The target is a Tc1-like transposase DDE domain-containing protein from Actinomycetes.

Target sequence: MNTRAWIVFLDESGVSLLPQIRRTYAPRGRTPLLRHRLNWKRASMAGALGYHSTDPERGARLCFHLKPGSYDTTALIKVLEQMKTFYRGEQVVLVWDGLSAHWSRAMRAWVAEQDWLTLERLPAYAPELNPVELLWSSLKKRELANLAGDHLADVADATEQGIHRINHNPQLPWSFLAHTGLTIHPAHPPNLRKDQ

Starting nanobody, numbered sequentially along the chain: QVQLQESGGGLVQPGGSLRLSCAASGFDEIILSMYWVRQAPEKGLEWVSTISLSGRNIYYKESVKGRFTVSRDNAKNTLYLQMNSLKPEDAAQYYCATSSFFTYSIDLLYRGQGTQVTVSS

Modelled complex:
Amino acid sequence: MNTRAWIVFLDESGVSLLPQIRRTYAPRGRTPLLRHRLNWKRASMAGALGYHSTDPERGARLCFHLKPGSYDTTALIKVLEQMKTFYRGEQVVLVWDGLSAHWSRAMRAWVAEQDWLTLERLPAYAPELNPVELLWSSLKKRELANLAGDHLADVADATEQGIHRINHNPQLPWSFLAHTGLTIHPAHPPNLRKDQ
Amino acid sequence: QVQLQESGGGLVQPGGSLRLSCAASGFDEIILSMYWVRQAPEKGLEWVSTISLSGRNIYYKESVKGRFTVSRDNAKNTLYLQMNSLKPEDAAQYYCATSSFFTYSIDLLYRGQGTQVTVSS
């Protein structure tokens, strides 16, 4: 592991664009009264949490991307090209799971040309080791939990508010890392645990 | 490549109005919040207004509230700033800015070349 690199965890998550579905009780033998037309429009988020391997005073870093549909290798490379700009002048070890789009032939070929980037794989049965899962949980429990509307713009507004909240509490990314049990640095502030 | 091109600046008298536009191109993905920022001579960059992708979350610098109105047309990827009751202290180079991906740090926003607003009696 490069001792002067950023360790960057990246993950994708789907976001439903469905209206809130209200459950109603129906008498036995009757169709429930709730008639929502399910318009399955899908959006996907990509989040990256960065922790410097030797200098915690540089602070954790958060990158976020939102798109309609899902990510394939081509879309992920576009995300990584933007991450290259964000991490300009830095070395990055990117940690993500074994999804085929992450380890495709095209992805590996592109990464081989990147002198700033090294890929590492999370174990197949340990998604809880990715602190970005805690980022998703935080967004889904708060800003996304009571989303009014069913358009991508509403999802974008809600996720931006969530990212803004996290950026205004810089201890939250460290608490996400601490929850995984991974250690990049010797200690985490005790106050992050009280805020969970 | 993201490109932002501001227009609509000019010379107006105090109390006058201008409408600035910012055309965004080169995005093959969704543009999130957009911003107006300005820079007066010998001063740093100053935030003026923010509008979210939906257009429902709108914020203004206190000194321009009630006088400036931000809007966006997502079909045209265009941002607008209607400036009314202009004052000499509003004179500046006005930039639109956006974040298409990154953190919401103002230092990392991409900005265009700007458009000059001059207010003189």

All structures and binding outcomes here are computed predictions, and none has been checked by experiment.

## Position 103

Does the p.Thr103Gly candidate retain, exceed or fall short of the starting nanobody's binding? It is predicted to retain it. In the binder's CDR3 loop, Thr103 rests against target Phe86, whereas glycine, with no side chain, only grazes target Asn167. Binder Tyr104 takes up contact with Phe86, which may offset the loss. The starting nanobody remains the parent sequence.

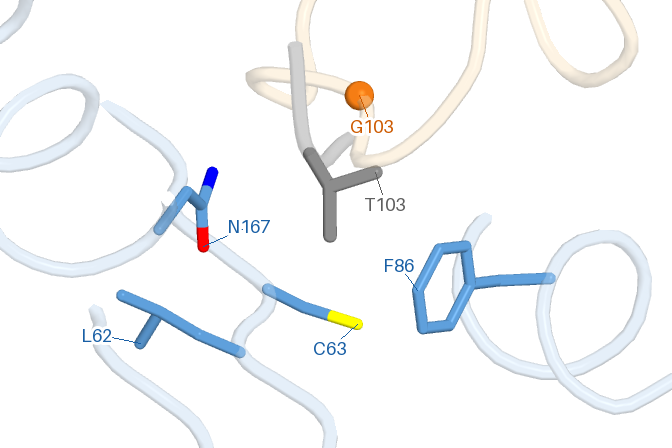
The p.Thr103Gly site, with the old side chain in gray, the new residue in orange and target Leu62, Cys63, Phe86 and Asn167 in blue. These views use one predicted model apiece and draw its polar contacts as dashes; the text follows the consensus of the predictions, so the two can differ.

## Positions 30 and 52

Should we keep or toss p.Ile30Glu with p.Ser52His? Toss them, as predicted binding worsens sharply. In the parent sequence, Ile30 of CDR1 nestles against target Pro68 and Leu152, and Ser52 of CDR2 hydrogen-bonds to target Asp157. The candidate cannot be placed reliably on the target. A charge in a hydrophobic patch or a bulky ring replacing a small hydroxyl could each be responsible.

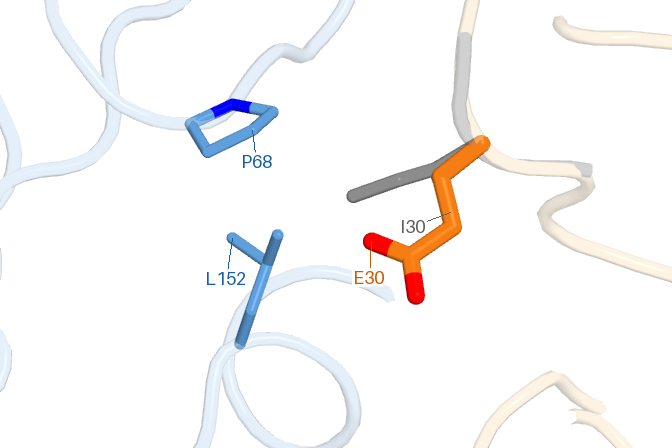
The p.Ile30Glu mutation, laid onto the parent's pose beside target Pro68 and Leu152.

## Positions 33 and 56

If a binder differs from the parent sequence only by p.Ser33Phe and p.Arg56Tyr, how does its affinity compare? It is expected to be much lower. Binder Ser33 hydrogen-bonds to target Glu160 through both backbone and side chain, while binder Arg56 forms a salt bridge with target Asp154. No dependable complex emerges for the candidate, plausibly because it gives up both a hydroxyl and a positive charge that suit this acidic surface.

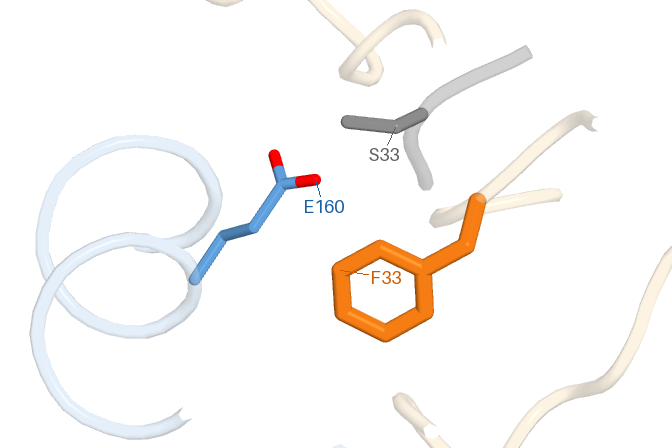
The p.Ser33Phe mutation beside target Glu160.

## Position 54

Is p.Ser54Asp a gain, a loss or neutral for binding? It is a large predicted loss. Binder Ser54 touches target Ala153 and uses its backbone and hydroxyl to hydrogen-bond with target Asp157. The candidate's binding position is uncertain, but aspartate would bring a negative charge close to target Asp154 and Asp157, so repulsion is a reasonable suspect.

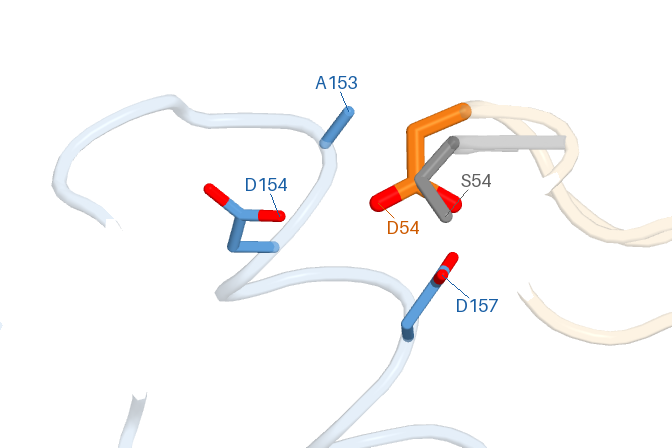
The p.Ser54Asp mutation, laid onto the parent's pose near target Ala153, Asp154 and Asp157.

## Positions 31 and 56

Does a candidate with p.Ile31Leu and p.Arg56Lys outperform the parent sequence? Yes, it is predicted to bind better. Binder position 31, in CDR1, has no consistent target contact with either side chain. In CDR2, Lys56 preserves the positive charge and the salt bridge to target Asp154. These contacts do not explain the improvement, and neither mutation can be credited alone. Both enter the parent sequence.

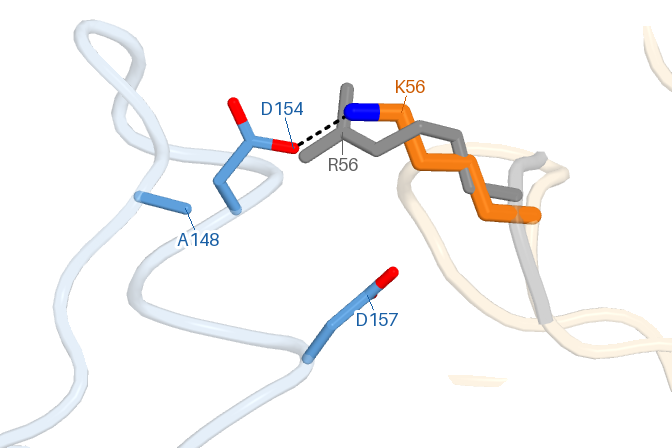
The p.Arg56Lys mutation with target Ala148, Asp154 and Asp157.

## Positions 101 and 110

With p.Phe101Tyr and p.Tyr110Ser, does binding match, exceed or fall short of the parent's? It roughly matches in the prediction. Binder Phe101 lies against target Cys63, His65, Val79, Gln82 and Met83, of which the more polar tyrosine keeps only Gln82. Binder Ser110 loses the faint touch that Tyr110 makes there.

Elsewhere, binder Glu29 loses its hydrogen bond to target His65 and binder Leu108 leaves target Thr85, while binder Phe102 reaches target Cys63. The contacts do not show why these losses cost so little. The parent sequence stays.

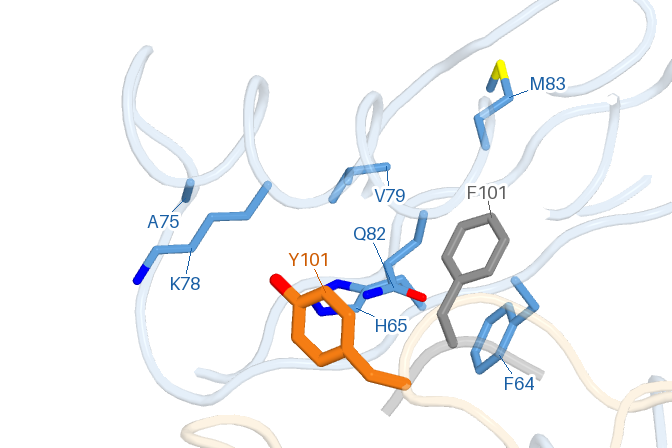
The p.Phe101Tyr mutation among target residues including His65, Val79, Gln82 and Met83.

## Positions 100 and 102

Are p.Ser100Leu and p.Phe102His a pair to keep or toss? Keep them, since modelled binding improves. Binder Ser100 skims target Phe64, His65, Leu66 and Gln82, and leucine brushes only Phe64 and Gln82. Binder His102 still leans on target Phe64 but lacks phenylalanine's backbone hydrogen bond to it and its contact with target Ile163.

Binder Glu29 now rests on target His65 and moves its hydrogen bond to target Gln82. Binder Phe101 trades His65 for target Phe86, and binder Leu108 leaves target Thr85. The benefit may lie in this wider rearrangement. Both mutations join the parent sequence.

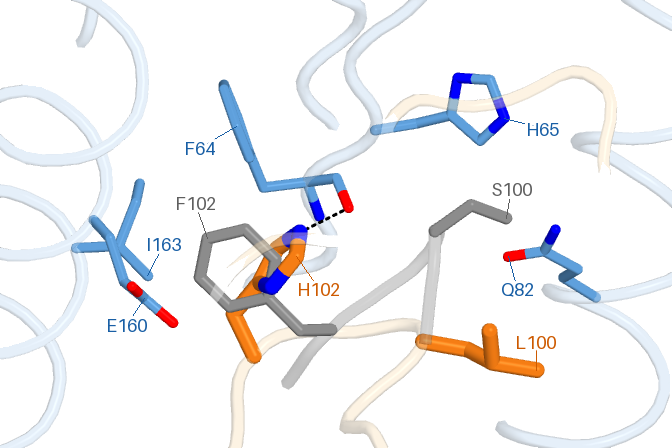
The p.Ser100Leu and p.Phe102His mutations with target Phe64, His65, Gln82, Glu160 and Ile163.

## Positions 53 and 54

Imagine adding only p.Leu53Arg and p.Ser54Asn: what happens to affinity? The predicted affinity falls far below the parent's. Binder Leu53 and Ser54 both sit against target Ala153 and make backbone hydrogen bonds to target Asp157, reinforced by the serine hydroxyl. The candidate has no trustworthy bound structure. Larger side chains may disturb this close-fitting loop.

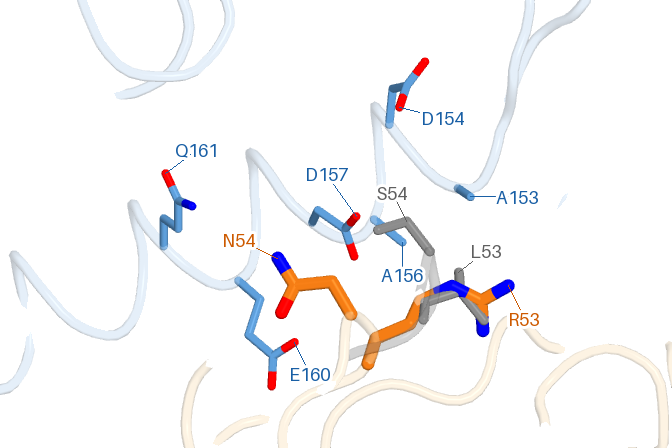
The p.Leu53Arg and p.Ser54Asn mutations near target Ala153, Asp154, Ala156 and Asp157.

## Positions 101 and 102

Would you call p.Phe101Trp with p.His102Ile a gain, a loss or neutral? The computed effect is neutral. Binder Trp101 keeps target Cys63 and Gln82, hydrogen-bonding to the latter, and exchanges Met83 and Phe86 for Phe64, His65 and Val79. Binder residue 102 moves from target Phe64 to Glu160 and Ile163. Binder Thr103 gains target Phe86, while binder Tyr104 loses target His164. The trades appear to cancel, and the parent sequence is unchanged.

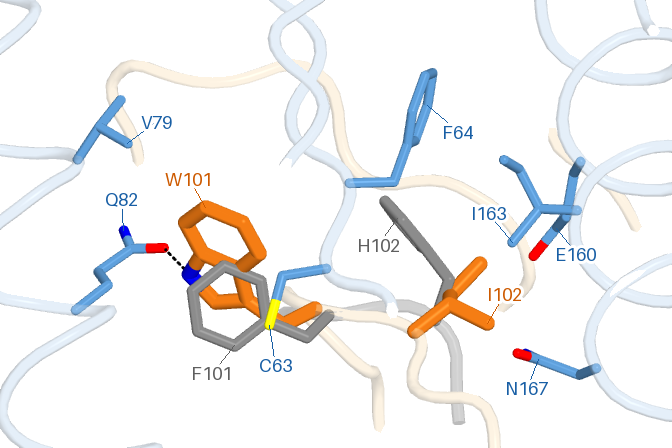
The p.Phe101Trp and p.His102Ile mutations with target Cys63, Phe64, Val79, Gln82, Glu160 and Ile163.

## Position 101

Does p.Phe101Leu outperform the parent sequence at binding? Yes, the prediction favors it. Like phenylalanine, binder Leu101 fits against target Cys63, Gln82 and Met83. It gives up target Phe86 but adds His65 and a backbone-to-backbone hydrogen bond with Phe64. Binder Thr103 now covers Phe86, and binder Tyr104 touches and hydrogen-bonds to target Glu160. A smaller hydrophobic side chain may let CDR3 settle more snugly. Leu101 is carried into the parent sequence.

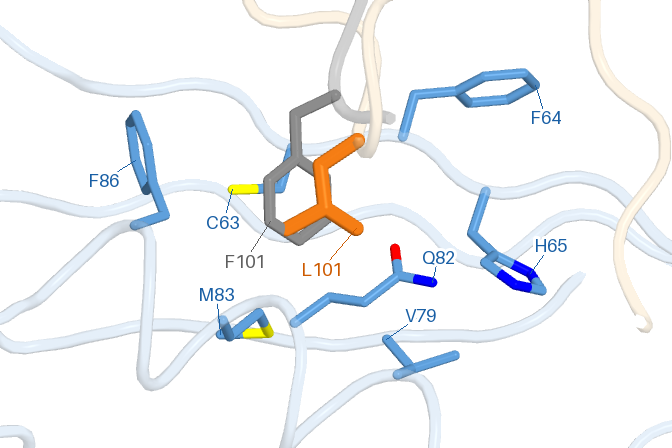
The p.Phe101Leu mutation with target Cys63, Phe64, His65, Gln82, Met83 and Phe86.

## Position 54 again

Does p.Ser54Asn alone retain, exceed or fall short of the parent's binding? It is predicted to fall far short. Like serine, binder Asn54 touches target Ala153 and hydrogen-bonds to target Asp157. It even presses against Asp157 and adds a hydrogen bond to target Asp154. The contacts leave the loss unexplained, a reminder that extra interactions need not make a better interface.

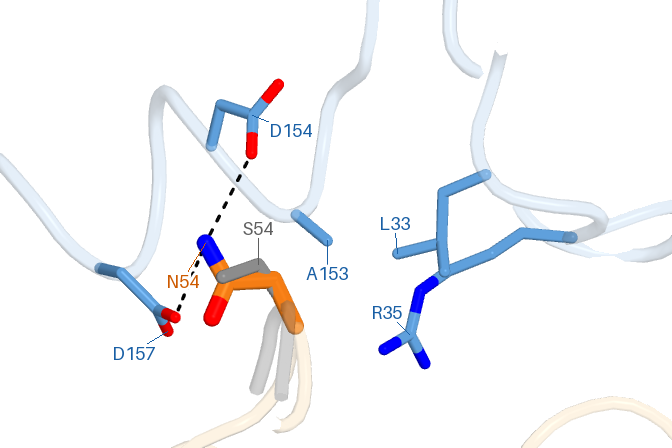
The p.Ser54Asn mutation with target Leu33, Arg35, Ala153, Asp154 and Asp157.

## Positions 101 and 102 again

For binding, do we keep or toss p.Leu101Phe with p.His102Phe? Toss them, because computed binding is much worse. Binder Phe101 regains target Phe86 but loses His65 and the backbone bond to Phe64. Binder Phe102 extends beyond target Phe64 to Glu160 and Ile163. Binder Tyr104 gives up its hold on Glu160 and meets target Asn167, and binder Leu108 leaves Phe86. Both phenylalanines occur in the starting nanobody, so their cost may depend on neighbors such as binder Leu100.

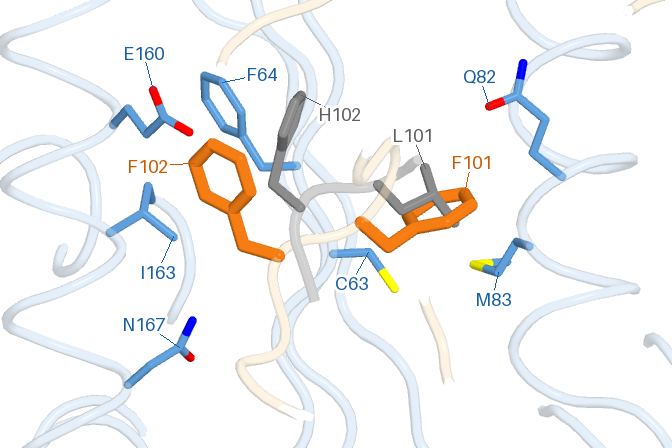
The p.Leu101Phe and p.His102Phe mutations with target Cys63, Phe64, Gln82, Met83, Glu160 and Ile163.

## Positions 33 and 54

How would affinity compare if the only mutations were p.Ser33Tyr and p.Ser54Thr? Modelled affinity is far lower. Binder Tyr33 lies against target Glu160 without serine's hydrogen bonds. Binder Thr54 touches target Ala153 and Asp157, keeping the side-chain bond to Asp157 but losing the backbone one.

The whole nanobody shifts. Its Leu32 gains contact with target Leu66, and its Lys56 and Asn57 with Asp157. Its Asp28 no longer rests against target Lys78, and its Glu29 loses target His65 and Gln82. The lost hydrogen bonds probably matter, though the mutations' effects cannot be separated.

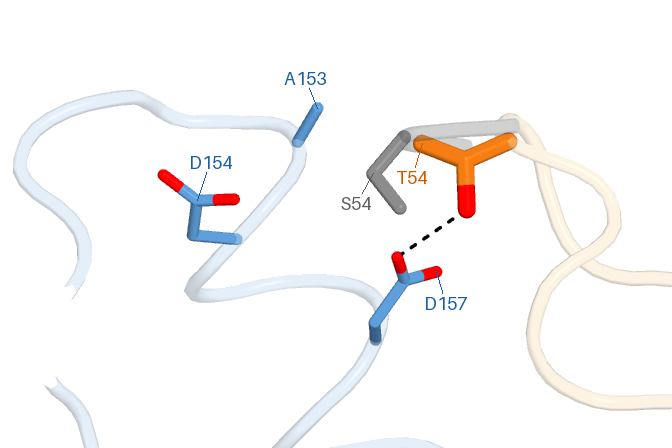
The p.Ser54Thr mutation with target Ala153, Asp154 and Asp157.

## Positions 52 and 53

Do p.Ser52Thr and p.Leu53Ile amount to a gain, a loss or no change? They give a large predicted loss. In the parent, the Ser52 hydroxyl and Leu53 backbone bond to target Asp157, and Leu53 meets target Ala153. No convincing placement is found for the candidate. Both mutations look conservative, but each adds a branch next to the backbone, which might crowd the turn around Asp157.

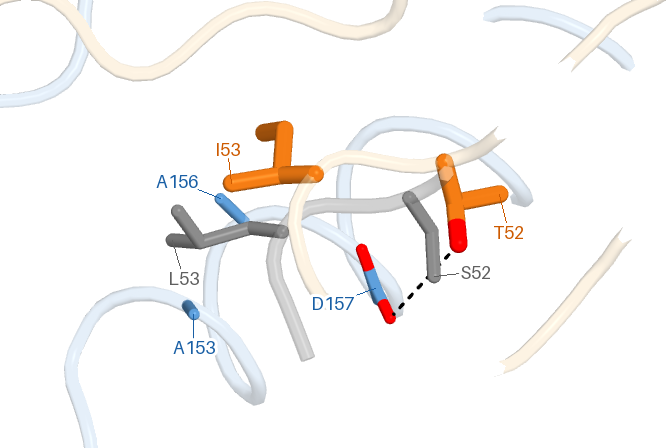
The p.Ser52Thr and p.Leu53Ile mutations with target Ala153, Ala156 and Asp157.

## Positions 29 and 57

Does p.Glu29Asp with p.Asn57Tyr outperform the parent sequence? No, it is expected to underperform by a wide margin. The shorter binder Asp29 stays against target His65 and hydrogen-bonds to it instead of target Gln82. Binder Tyr57 leans on target Asp157, where asparagine only grazes Asp157 and Gln161.

Binder Leu53 gains target Ala156, and binder His102 gains target Glu160 and a backbone bond to Phe64. However, binder Ile30 loses its backbone bond to target Leu66, and binder Asp28 and Leu32 lose their close fit with target Lys78 and Glu160, respectively. A loosened CDR1 may outweigh the gains.

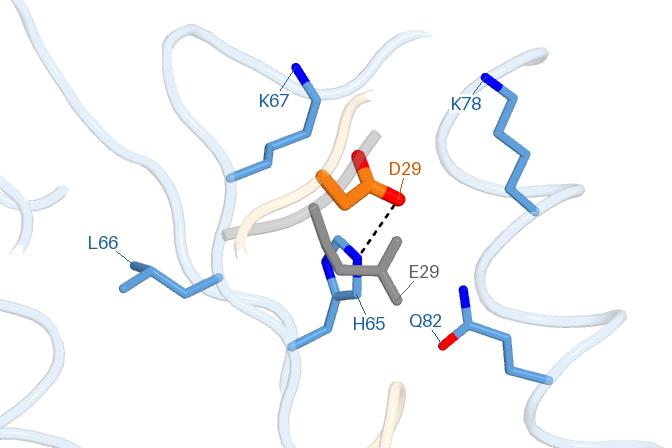
The p.Glu29Asp mutation with target His65, Leu66, Lys67, Lys78 and Gln82.

## Positions 53 and 54 again

Does a candidate with p.Leu53Tyr and p.Ser54Asn match, exceed or fall short of the parent's binding? Its predicted binding falls far short. The parent's Leu53 and Ser54 hold target Ala153 and Asp157, but the candidate's orientation is too uncertain to assign contacts. Asn54 alone is strongly unfavorable in this same parent, so we learn little about Tyr53.

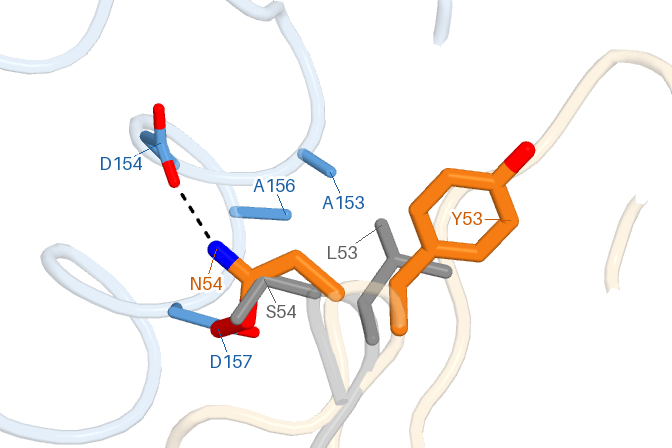
The p.Leu53Tyr and p.Ser54Asn mutations with target Ala153, Asp154, Ala156 and Asp157.

## What the predictions favor

The best design carries p.Ile31Leu, p.Arg56Lys, p.Ser100Leu, p.Phe101Leu and p.Phe102His. It is predicted to bind far better than the starting nanobody, with a confidently modelled interface.

Final sequence: QVQLQESGGGLVQPGGSLRLSCAASGFDEILLSMYWVRQAPEKGLEWVSTISLSGKNIYYKESVKGRFTVSRDNAKNTLYLQMNSLKPEDAAQYYCATSLLHTYSIDLLYRGQGTQVTVSS

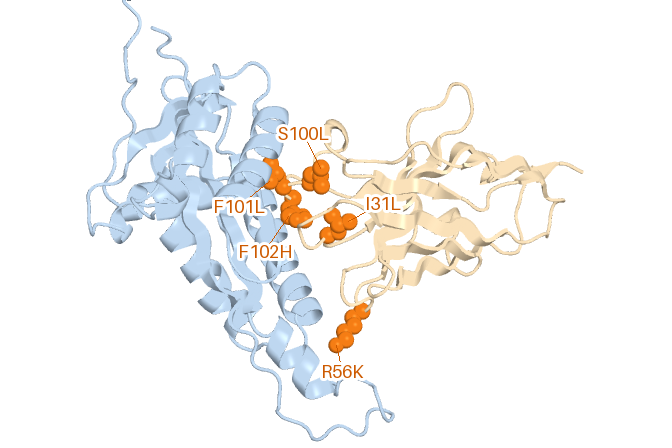
The final complex, with the target in pale blue, the binder in pale orange and side chains that differ from the start as orange spheres.

Along the target's acidic helix, the predictions favor small hydrogen-bond donors and a positive charge: binder Ser33 at target Glu160, binder Ser52 and Ser54 with the Leu53 backbone at target Asp157, and binder Lys56 at target Asp154. In CDR1, they favor keeping acidic Asp28 by target Lys78, Glu29 within reach of target His65 and Gln82, and hydrophobic Ile30 against target Pro68 and Leu152.

CDR3 is more adaptable. The clearest preference is for medium-sized, hydrophobic leucine over phenylalanine at binder position 101, facing target Cys63, His65, Gln82 and Met83. Around it, binder His102, introduced together with Leu100, meets target Phe64, binder Tyr104 bonds to target Glu160, and binder Thr103 and Leu108 cover target Phe86.

The predictions argue most strongly against altering binder positions 52 to 54, where every candidate fares much worse, even with conservative mutations. Aromatic residues at binder position 33, a negative charge at 30 and a shorter acid at 29 also look risky, although each appears only alongside another mutation.